# A minibinder against phosphatase NudJ

The surface of phosphatase NudJ covered by this 86-residue minibinder combines short helices, strands and their connecting loops. It offers exposed backbone groups, charged side chains and a patch of aromatic and proline rings.

Target sequence: MIWKPHTTVAAIVEQDGRFLLVEEETTDGIRLNQPAGHVENGESLLEAVIRETREETAYRFKPQSLLGIYHWRHPLKDITYLRFAFIGLADDHQPDQSLDDGIIRAVWMTPEEIRASQARHRSPQVLACVEHYLAGQHFPLHVITHL

Starting binder sequence: SAKELRKKYAGLDKQINELIIKMQKGKLSDEEFEKYKKIAEEIFKKYGATDFEMKRNEQGTVGIQATLPDGVTREAYAINKDLENQ

The two are predicted to dock like this:
């Protein structure tokens, strides 16, 4: 058995002081996360985050910059996540579109609401991304080269 | 439903959130970790939880896991805030 990190992407979207999150049913209960998921075979990182955002929220995501890269070792399981978090815009909402299996709803939350709900976050990456965004952290997309 | 579960466990989530905030103030000593572990376990016990587990990873991130009466595993995390500034 070959151990490998789970490569994931996430969309960080802020509008009018609120952040786009999803509430989803998981094996660990009902959790809050950014629109996020695994990079699939054959996808670029940008294709993955655009696809995940559409599937989980019915928004079109337009990436603008990289927020950061988050290396998180799960404290209870032999799992490591490598998350590429992208800042961008969400528009063209399709409210009648069926969301991906397990997604309960997309929600817009203030930073105060997010900080108060940490017991329901899918991982510590959820709040870390929001706080780093609020601190002004960003990197140009070209730090990632697609080959 | 998700709304019913949010209401049912709102008190649990509030107490665990307050504990997370306390644990995130800095690197936990072994004594502090054991103190918070006892507090977390008692909170979950009040809600009928079983299979309680609390551990730290190599970076000091705390993970808490327990099974609630509905059979749903609940997990929560507290990070070592000192490492975020590196």
């Amino acid at each position: 058995m070959i151990w490998k990190p789970h490569t994931t992407v996430a969309a960080i979207v802020e509008q009018d002081g609120r952040f786009l999150l999803v509430e989803e049913e998981t094996t660990d209960g009902i959790r809050l996360n950014q629109p996020a998921g695994h990079v699939e075979n054959g996808e670029s990182l940008l294709e993955a985050v655009i696809r995940e955002t559409r599937e989980e929220t019915a928004y079109r995501f337009k990436p603008q910059s990289l927020l950061g890269i988050y290396h998180w070792r799960h404290p209870l399981k032999d799992i490591t996540y490598l998350r590429f978090a992208f800042i961008g815009l969400a528009d063209d909402h399709q409210p009648d579109q069926s969301l991906d299996d397990g997604i309960i709803r997309a929600v817009w939350m203030t930073p105060e609401e997010i900080r108060a709900s940490q017991a329901r976050h899918r991982s510590p990456q959820v709040l870390a991304c929001v706080e780093h965004y609020l601190a002004g952290q960003h990197f140009p997309l070209h730090v990632i080269t697609h080959l | 439903s998700a709304k019913e579960l949010r209401k049912k466990y709102a008190g649990l989530d509030k107490q665990i959130n307050e504990l997370i905030i306390k644990m995130q103030k800095g690197k936990l000593s072994d004594e502090e970790f054991e103190k918070y572990k006892k507090i977390a376990e008692e909170i979950f016990k009040k809600y009928g939880a079983t299979d309680f587990e609390m551990k730290r990873n190599e970076q000091g991130t705390v993970g808490i896991q327990a099974t609630l009466p509905d059979g749903v595993t609940r997990e929560a995390y507290a990070i070592n805030k000192d490492l975020e500034n590196q």

The binder's first helix runs along target residues R115 to R120. Its third strand passes target D28 to R31 and reaches the patch formed by target W72, H74, P75, S123 and P124.

All structures and binding outcomes here come from computation, and none from measurement. Each round makes an edit to the parent sequence, meaning the best design up to that point. Edited positions always belong to the binder.

## The C-terminal loop and third strand

Round 1 changes E to D at position 84, where the loop glutamate only grazes target A128 and H132. Predicted binding is about the same, and the edit is not kept. The aspartate makes no lasting contact with the target, so shortening an acid that contributes little probably costs little.

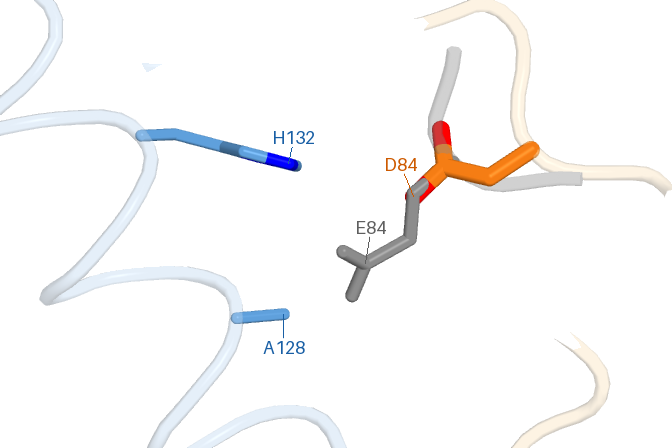
E to D at position 84, with the old side chain in gray, the new one in orange, and target A128 and H132 in blue. Each close-up shows one of several predicted models, with close polar atoms joined by dashes; the text goes by what most predictions agree on, which may be fewer bonds.

Round 2 changes R to T at position 74, on the third strand, where the arginine lies near the like charge of target R31. The variant performs on a par with the parent sequence in silico and is set aside. The threonine hydrogen bonds to target R31, and binder N17 gains a hydrogen bond to the backbone of target A116, while binder D13 loses its packing on target A119. Relieving the apparent repulsion does not seem sufficient for a gain.

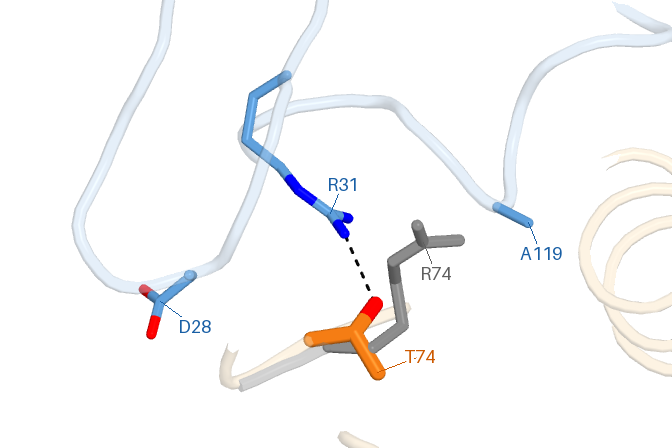
R to T at position 74, shown with target D28, R31 and A119.

## The first helix and the sheet

Round 3 changes Q to T at position 24, a first-helix site that hydrogen bonds to target Q118. The result is a poorer predicted binder, so the glutamine stays. The threonine has no stable target contact, and a backbone hydrogen bond between binder T73 and target G29 also disappears. Threonine is probably too short to span the gap that glutamine bridges.

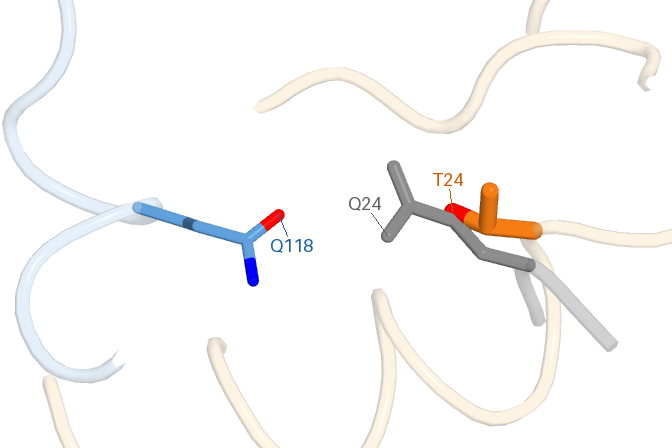
Q to T at position 24, shown with target Q118.

Round 4 changes Y to M at position 77. This third-strand tyrosine rests against target W72, H74, P75, S123 and P124 and hydrogen bonds to H74. The edit is predicted to impair binding severely and is dropped. The variant cannot be placed reliably on the target, so its contacts are unknown. A flexible methionine likely replaces neither the flat ring nor the hydroxyl of tyrosine.

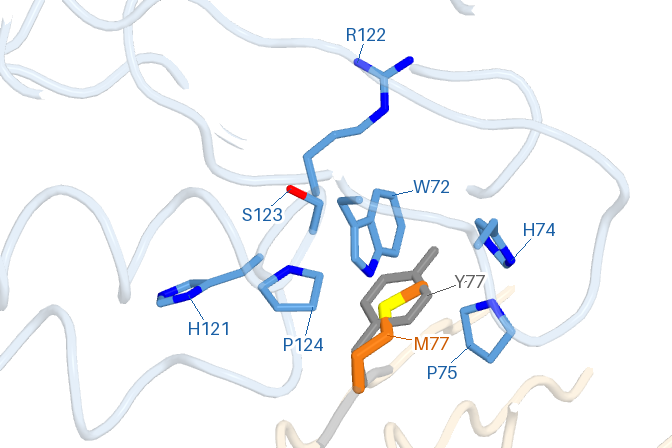
Y to M at position 77, among target W72, H74, P75 and H121 to P124.

Round 5 changes V to L at position 62, a second-strand site in marginal contact with target P75. The variant underperforms in silico, and valine is retained. Leucine is just as peripheral, but binder Y77 loses its packing on target P75 and picks up target R122. Binder N17 and I20 also gain contacts with target A116 and A119, respectively. The larger side chain may shift how the sheet sits, though these mixed changes offer no clear cause.

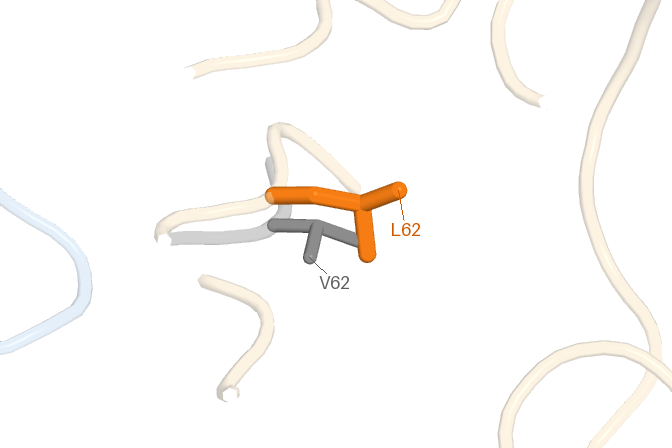
V to L at position 62, with no target residue near enough to draw.

Round 6 changes N to Y at position 17, in the first helix. The asparagine hydrogen bonds to the backbone of target R115 and Q118 and lies against target A116. This variant is a far poorer predicted binder and is discarded. No trustworthy bound arrangement emerges for it. A small amide can both donate and accept hydrogen bonds close to a backbone, and a bulky tyrosine probably cannot fit the same space.

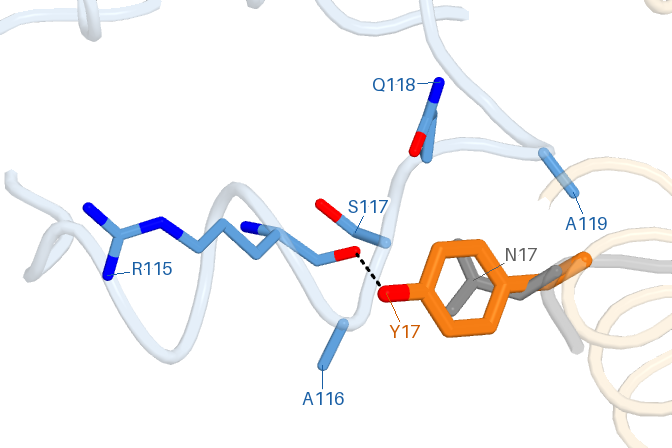
N to Y at position 17, beside target R115 to A119.

Round 7 changes R to Y at position 74, again replacing the arginine near target R31. The variant outperforms the parent sequence in silico and takes its place. The tyrosine leans on target R120. Binder D13 gains a salt bridge to that arginine, and binder N17 gains hydrogen bonds to the backbone of target A116 and A119. Binder D13 no longer packs against target A119, and binder T73 loses its backbone bond to target G29. Since threonine also removes the charge without a gain, the benefit may come from a reseating of the first helix.

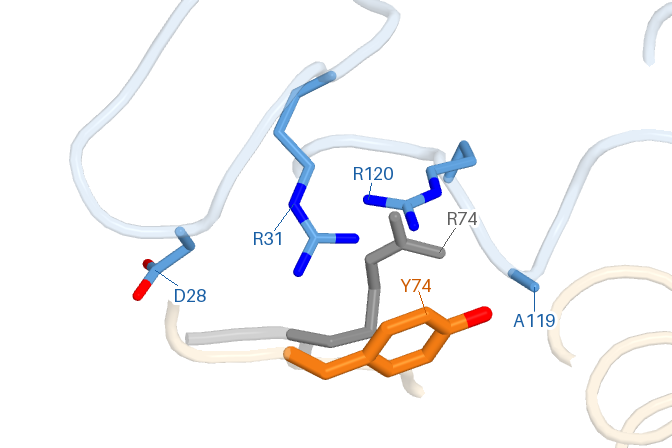
R to Y at position 74, shown with target D28, R31, A119 and R120.

## Around the target helix from P124 to H132

Round 8 changes T to D at position 61, where the second-strand threonine brushes target W72, P75 and P124. Predicted binding hardly moves, and the edit is not carried forward. The aspartate stays at the fringe of target W72 and P75, while binder E75 gains packing on target L76. In this parent sequence, the position seems too loosely engaged for the swap to matter.

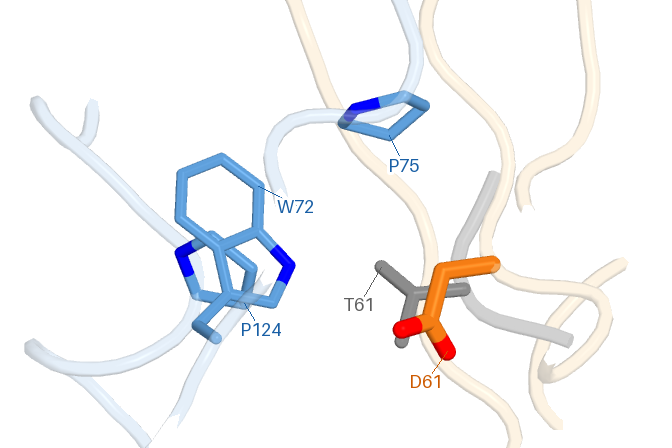
T to D at position 61, shown with target W72, P75 and P124.

Round 9 changes I to V at position 79, a loop residue that sits against target P124. The two designs are about level in silico, so isoleucine remains. Valine keeps the same contact, suggesting that either branched hydrophobic side chain can cover the proline.

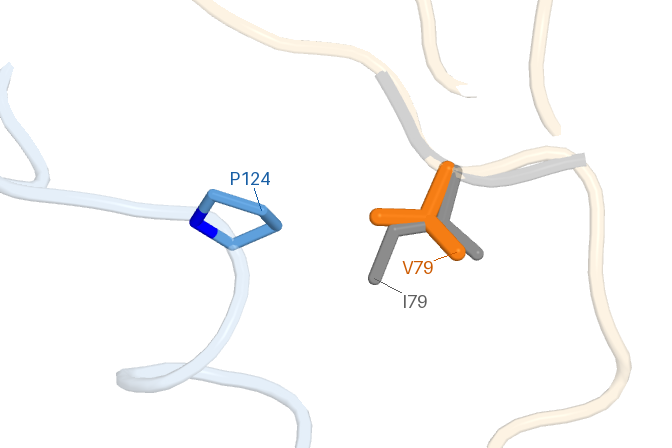
I to V at position 79, next to target P124.

Round 10 changes E to L at position 84, where the glutamate now has no persistent target contact. The edit is predicted to improve binding, and it joins Y74 in the parent sequence. The leucine settles against target L127, A128 and E131. Farther away, binder A2 moves from target I104 to E25 and I30, while binder L5 and T73 lose their packing on target I30 and D28, respectively. Leucine likely buries nonpolar surface on the target helix, which neither acid tried here engages, perhaps partly because target E131 is also negative.

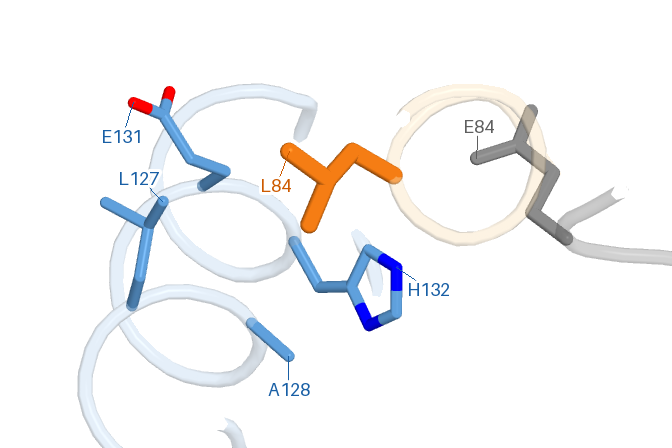
E to L at position 84, with the old binder laid onto the new pose beside target L127, A128, E131 and H132.

Round 11 changes T to D at position 61 in the updated parent sequence, where the threonine packs against target P124. The variant underperforms in silico and is not kept. The aspartate trades that packing for a hydrogen bond to target W72, and binder Y77 gains contact with target P75. Binder R6 loses its salt bridge to target E23, and the backbone hydrogen bond to target H132 passes from binder L83 to L84. The contrast with round 8 suggests that the same edit costs more once the threonine has a packing contact to lose.

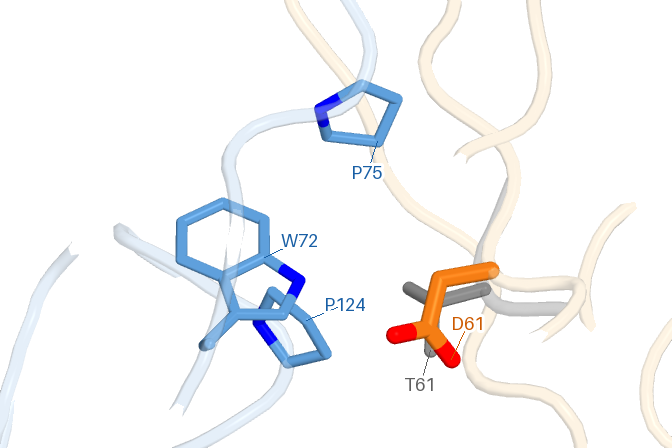
T to D at position 61, with target W72, P75 and P124 nearby.

## The second helix, the sheet and the adjoining loop

Round 12 changes K to E at position 35, a second-helix site with no sustained target contact. The variant is an equivalent predicted binder, and lysine stays. Glutamate does not engage the target either, which probably explains why the charge reversal is tolerated.

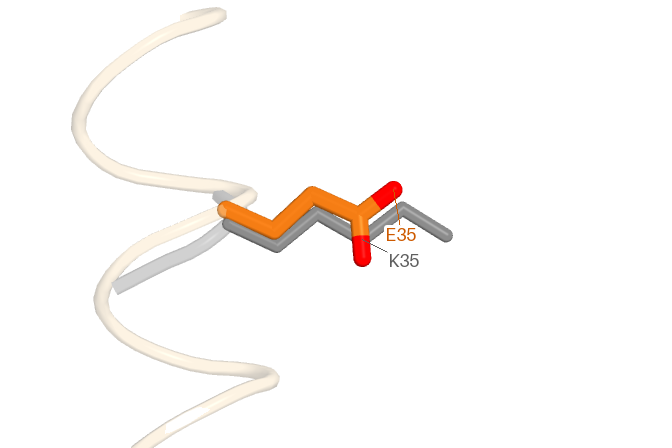
K to E at position 35, with no target residue within drawing range.

Round 13 changes Y to I at position 77. The tyrosine here contacts target W72, H74, R122, S123 and P124 and retains its hydrogen bond to H74. The variant underperforms in silico by a wide margin and is rejected. Isoleucine reaches only target P124, and binder T61 loses its own contact with that proline. Binder E75 gains a hydrogen bond to target H74, evidently without making up the loss. Together with the methionine result, this suggests that the patch needs more than hydrophobicity, although neither edit separates the role of the ring from that of the hydroxyl.

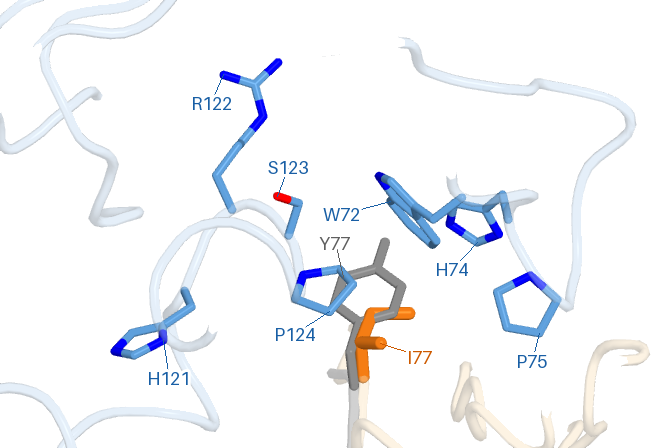
Y to I at position 77, among target W72, H74, P75 and H121 to P124.

Round 14 changes E to I at position 53, where the first-strand glutamate skims target L76. Predicted binding is essentially unchanged, and the parent sequence stands. Isoleucine also only skims that leucine, though binder Y77 gains packing on target P75. A hydrophobic side chain probably gains little unless it comes close enough to bury its partner.

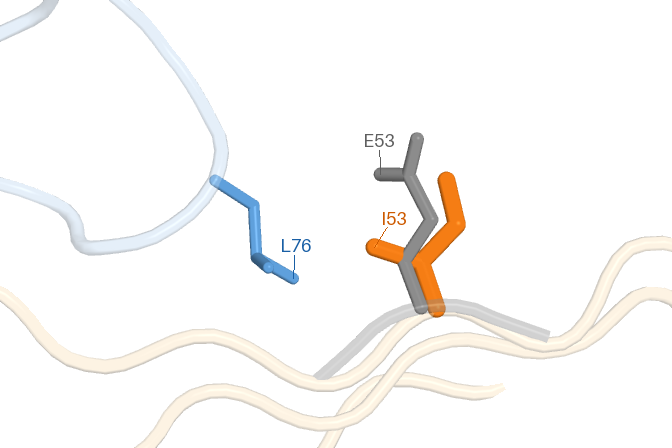
E to I at position 53, shown with target L76.

Round 15 changes Y to A at position 74, where the tyrosine now makes only glancing contact with target D28, R31, A119 and R120. The variant roughly matches the parent sequence in silico, and tyrosine is retained. Alanine just reaches target R31. Binder D13 loses its packing and salt bridge with target R120, binder T73 regains target D28, and binder R6 and E75 lie near like charges on the target. The ring thus appears dispensable in this background, and the contacts do not fully explain its benefit in round 7.

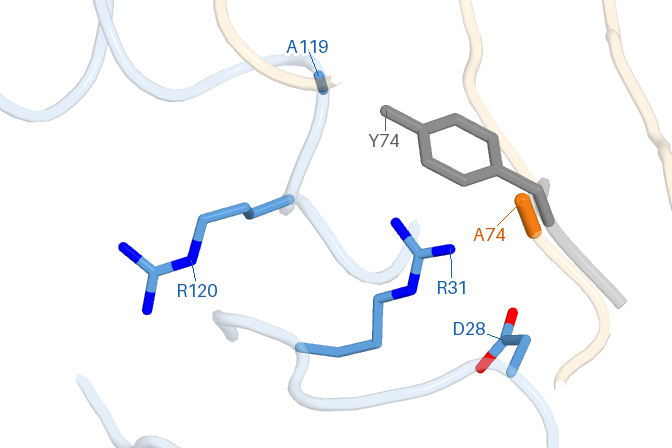
Y to A at position 74, shown with target D28, R31, A119 and R120.

Round 16 changes D to N at position 82, a loop site with no regular partner on the target. The edit has no clear effect on predicted binding and is not adopted. Asparagine likewise finds no partner, and binder L83 loses its backbone hydrogen bond to target H132. Neither that bond nor the charge at position 82 seems critical.

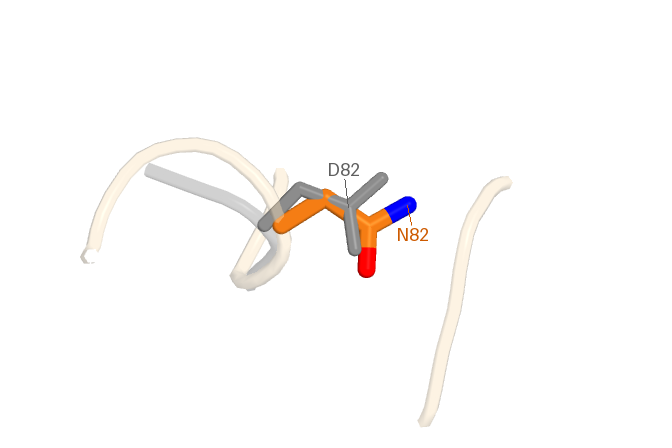
D to N at position 82, with no target residue close enough to show.

## The whole interface

The best design overall comes from round 10 and carries R to Y at position 74 and E to L at position 84. It is a far better predicted binder than the starting design, and its interface is modelled with confidence.

Final binder sequence: SAKELRKKYAGLDKQINELIIKMQKGKLSDEEFEKYKKIAEEIFKKYGATDFEMKRNEQGTVGIQATLPDGVTYEAYAINKDLLNQ

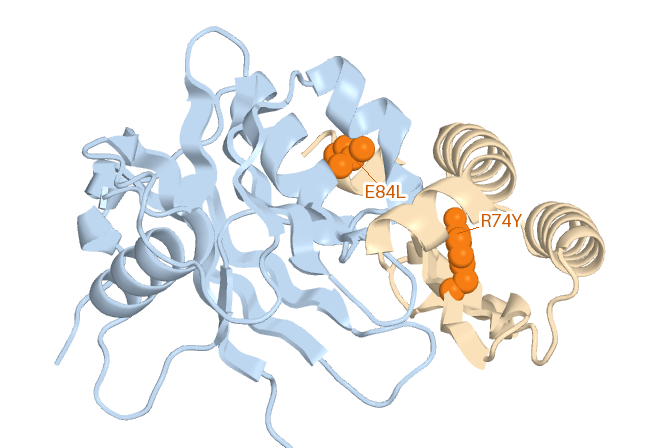
The final complex, with the target in pale blue, the binder in pale orange and the side chains that differ from the start as orange spheres.

The predictions favor a tyrosine at binder position 77, spread across the target patch around W72, H74 and P124 and hydrogen bonded to H74. Along the first helix, they favor a compact asparagine at position 17 to meet the target backbone, and a glutamine at position 24 long enough to reach target Q118. At position 84 they favor leucine over an acid, placed against target L127, A128 and E131.

Other sites are more forgiving. Tyrosine is favored over arginine at position 74, although alanine does about as well as tyrosine once L84 is present. Position 79 accepts isoleucine or valine, and the edits tried at positions 35, 53 and 82 make little predicted difference.

The predictions argue against methionine or isoleucine at position 77 and a bulky ring at position 17 above all. They also disfavor a short side chain at position 24, leucine in place of valine at position 62, and aspartate at position 61 when the threonine there packs against target P124.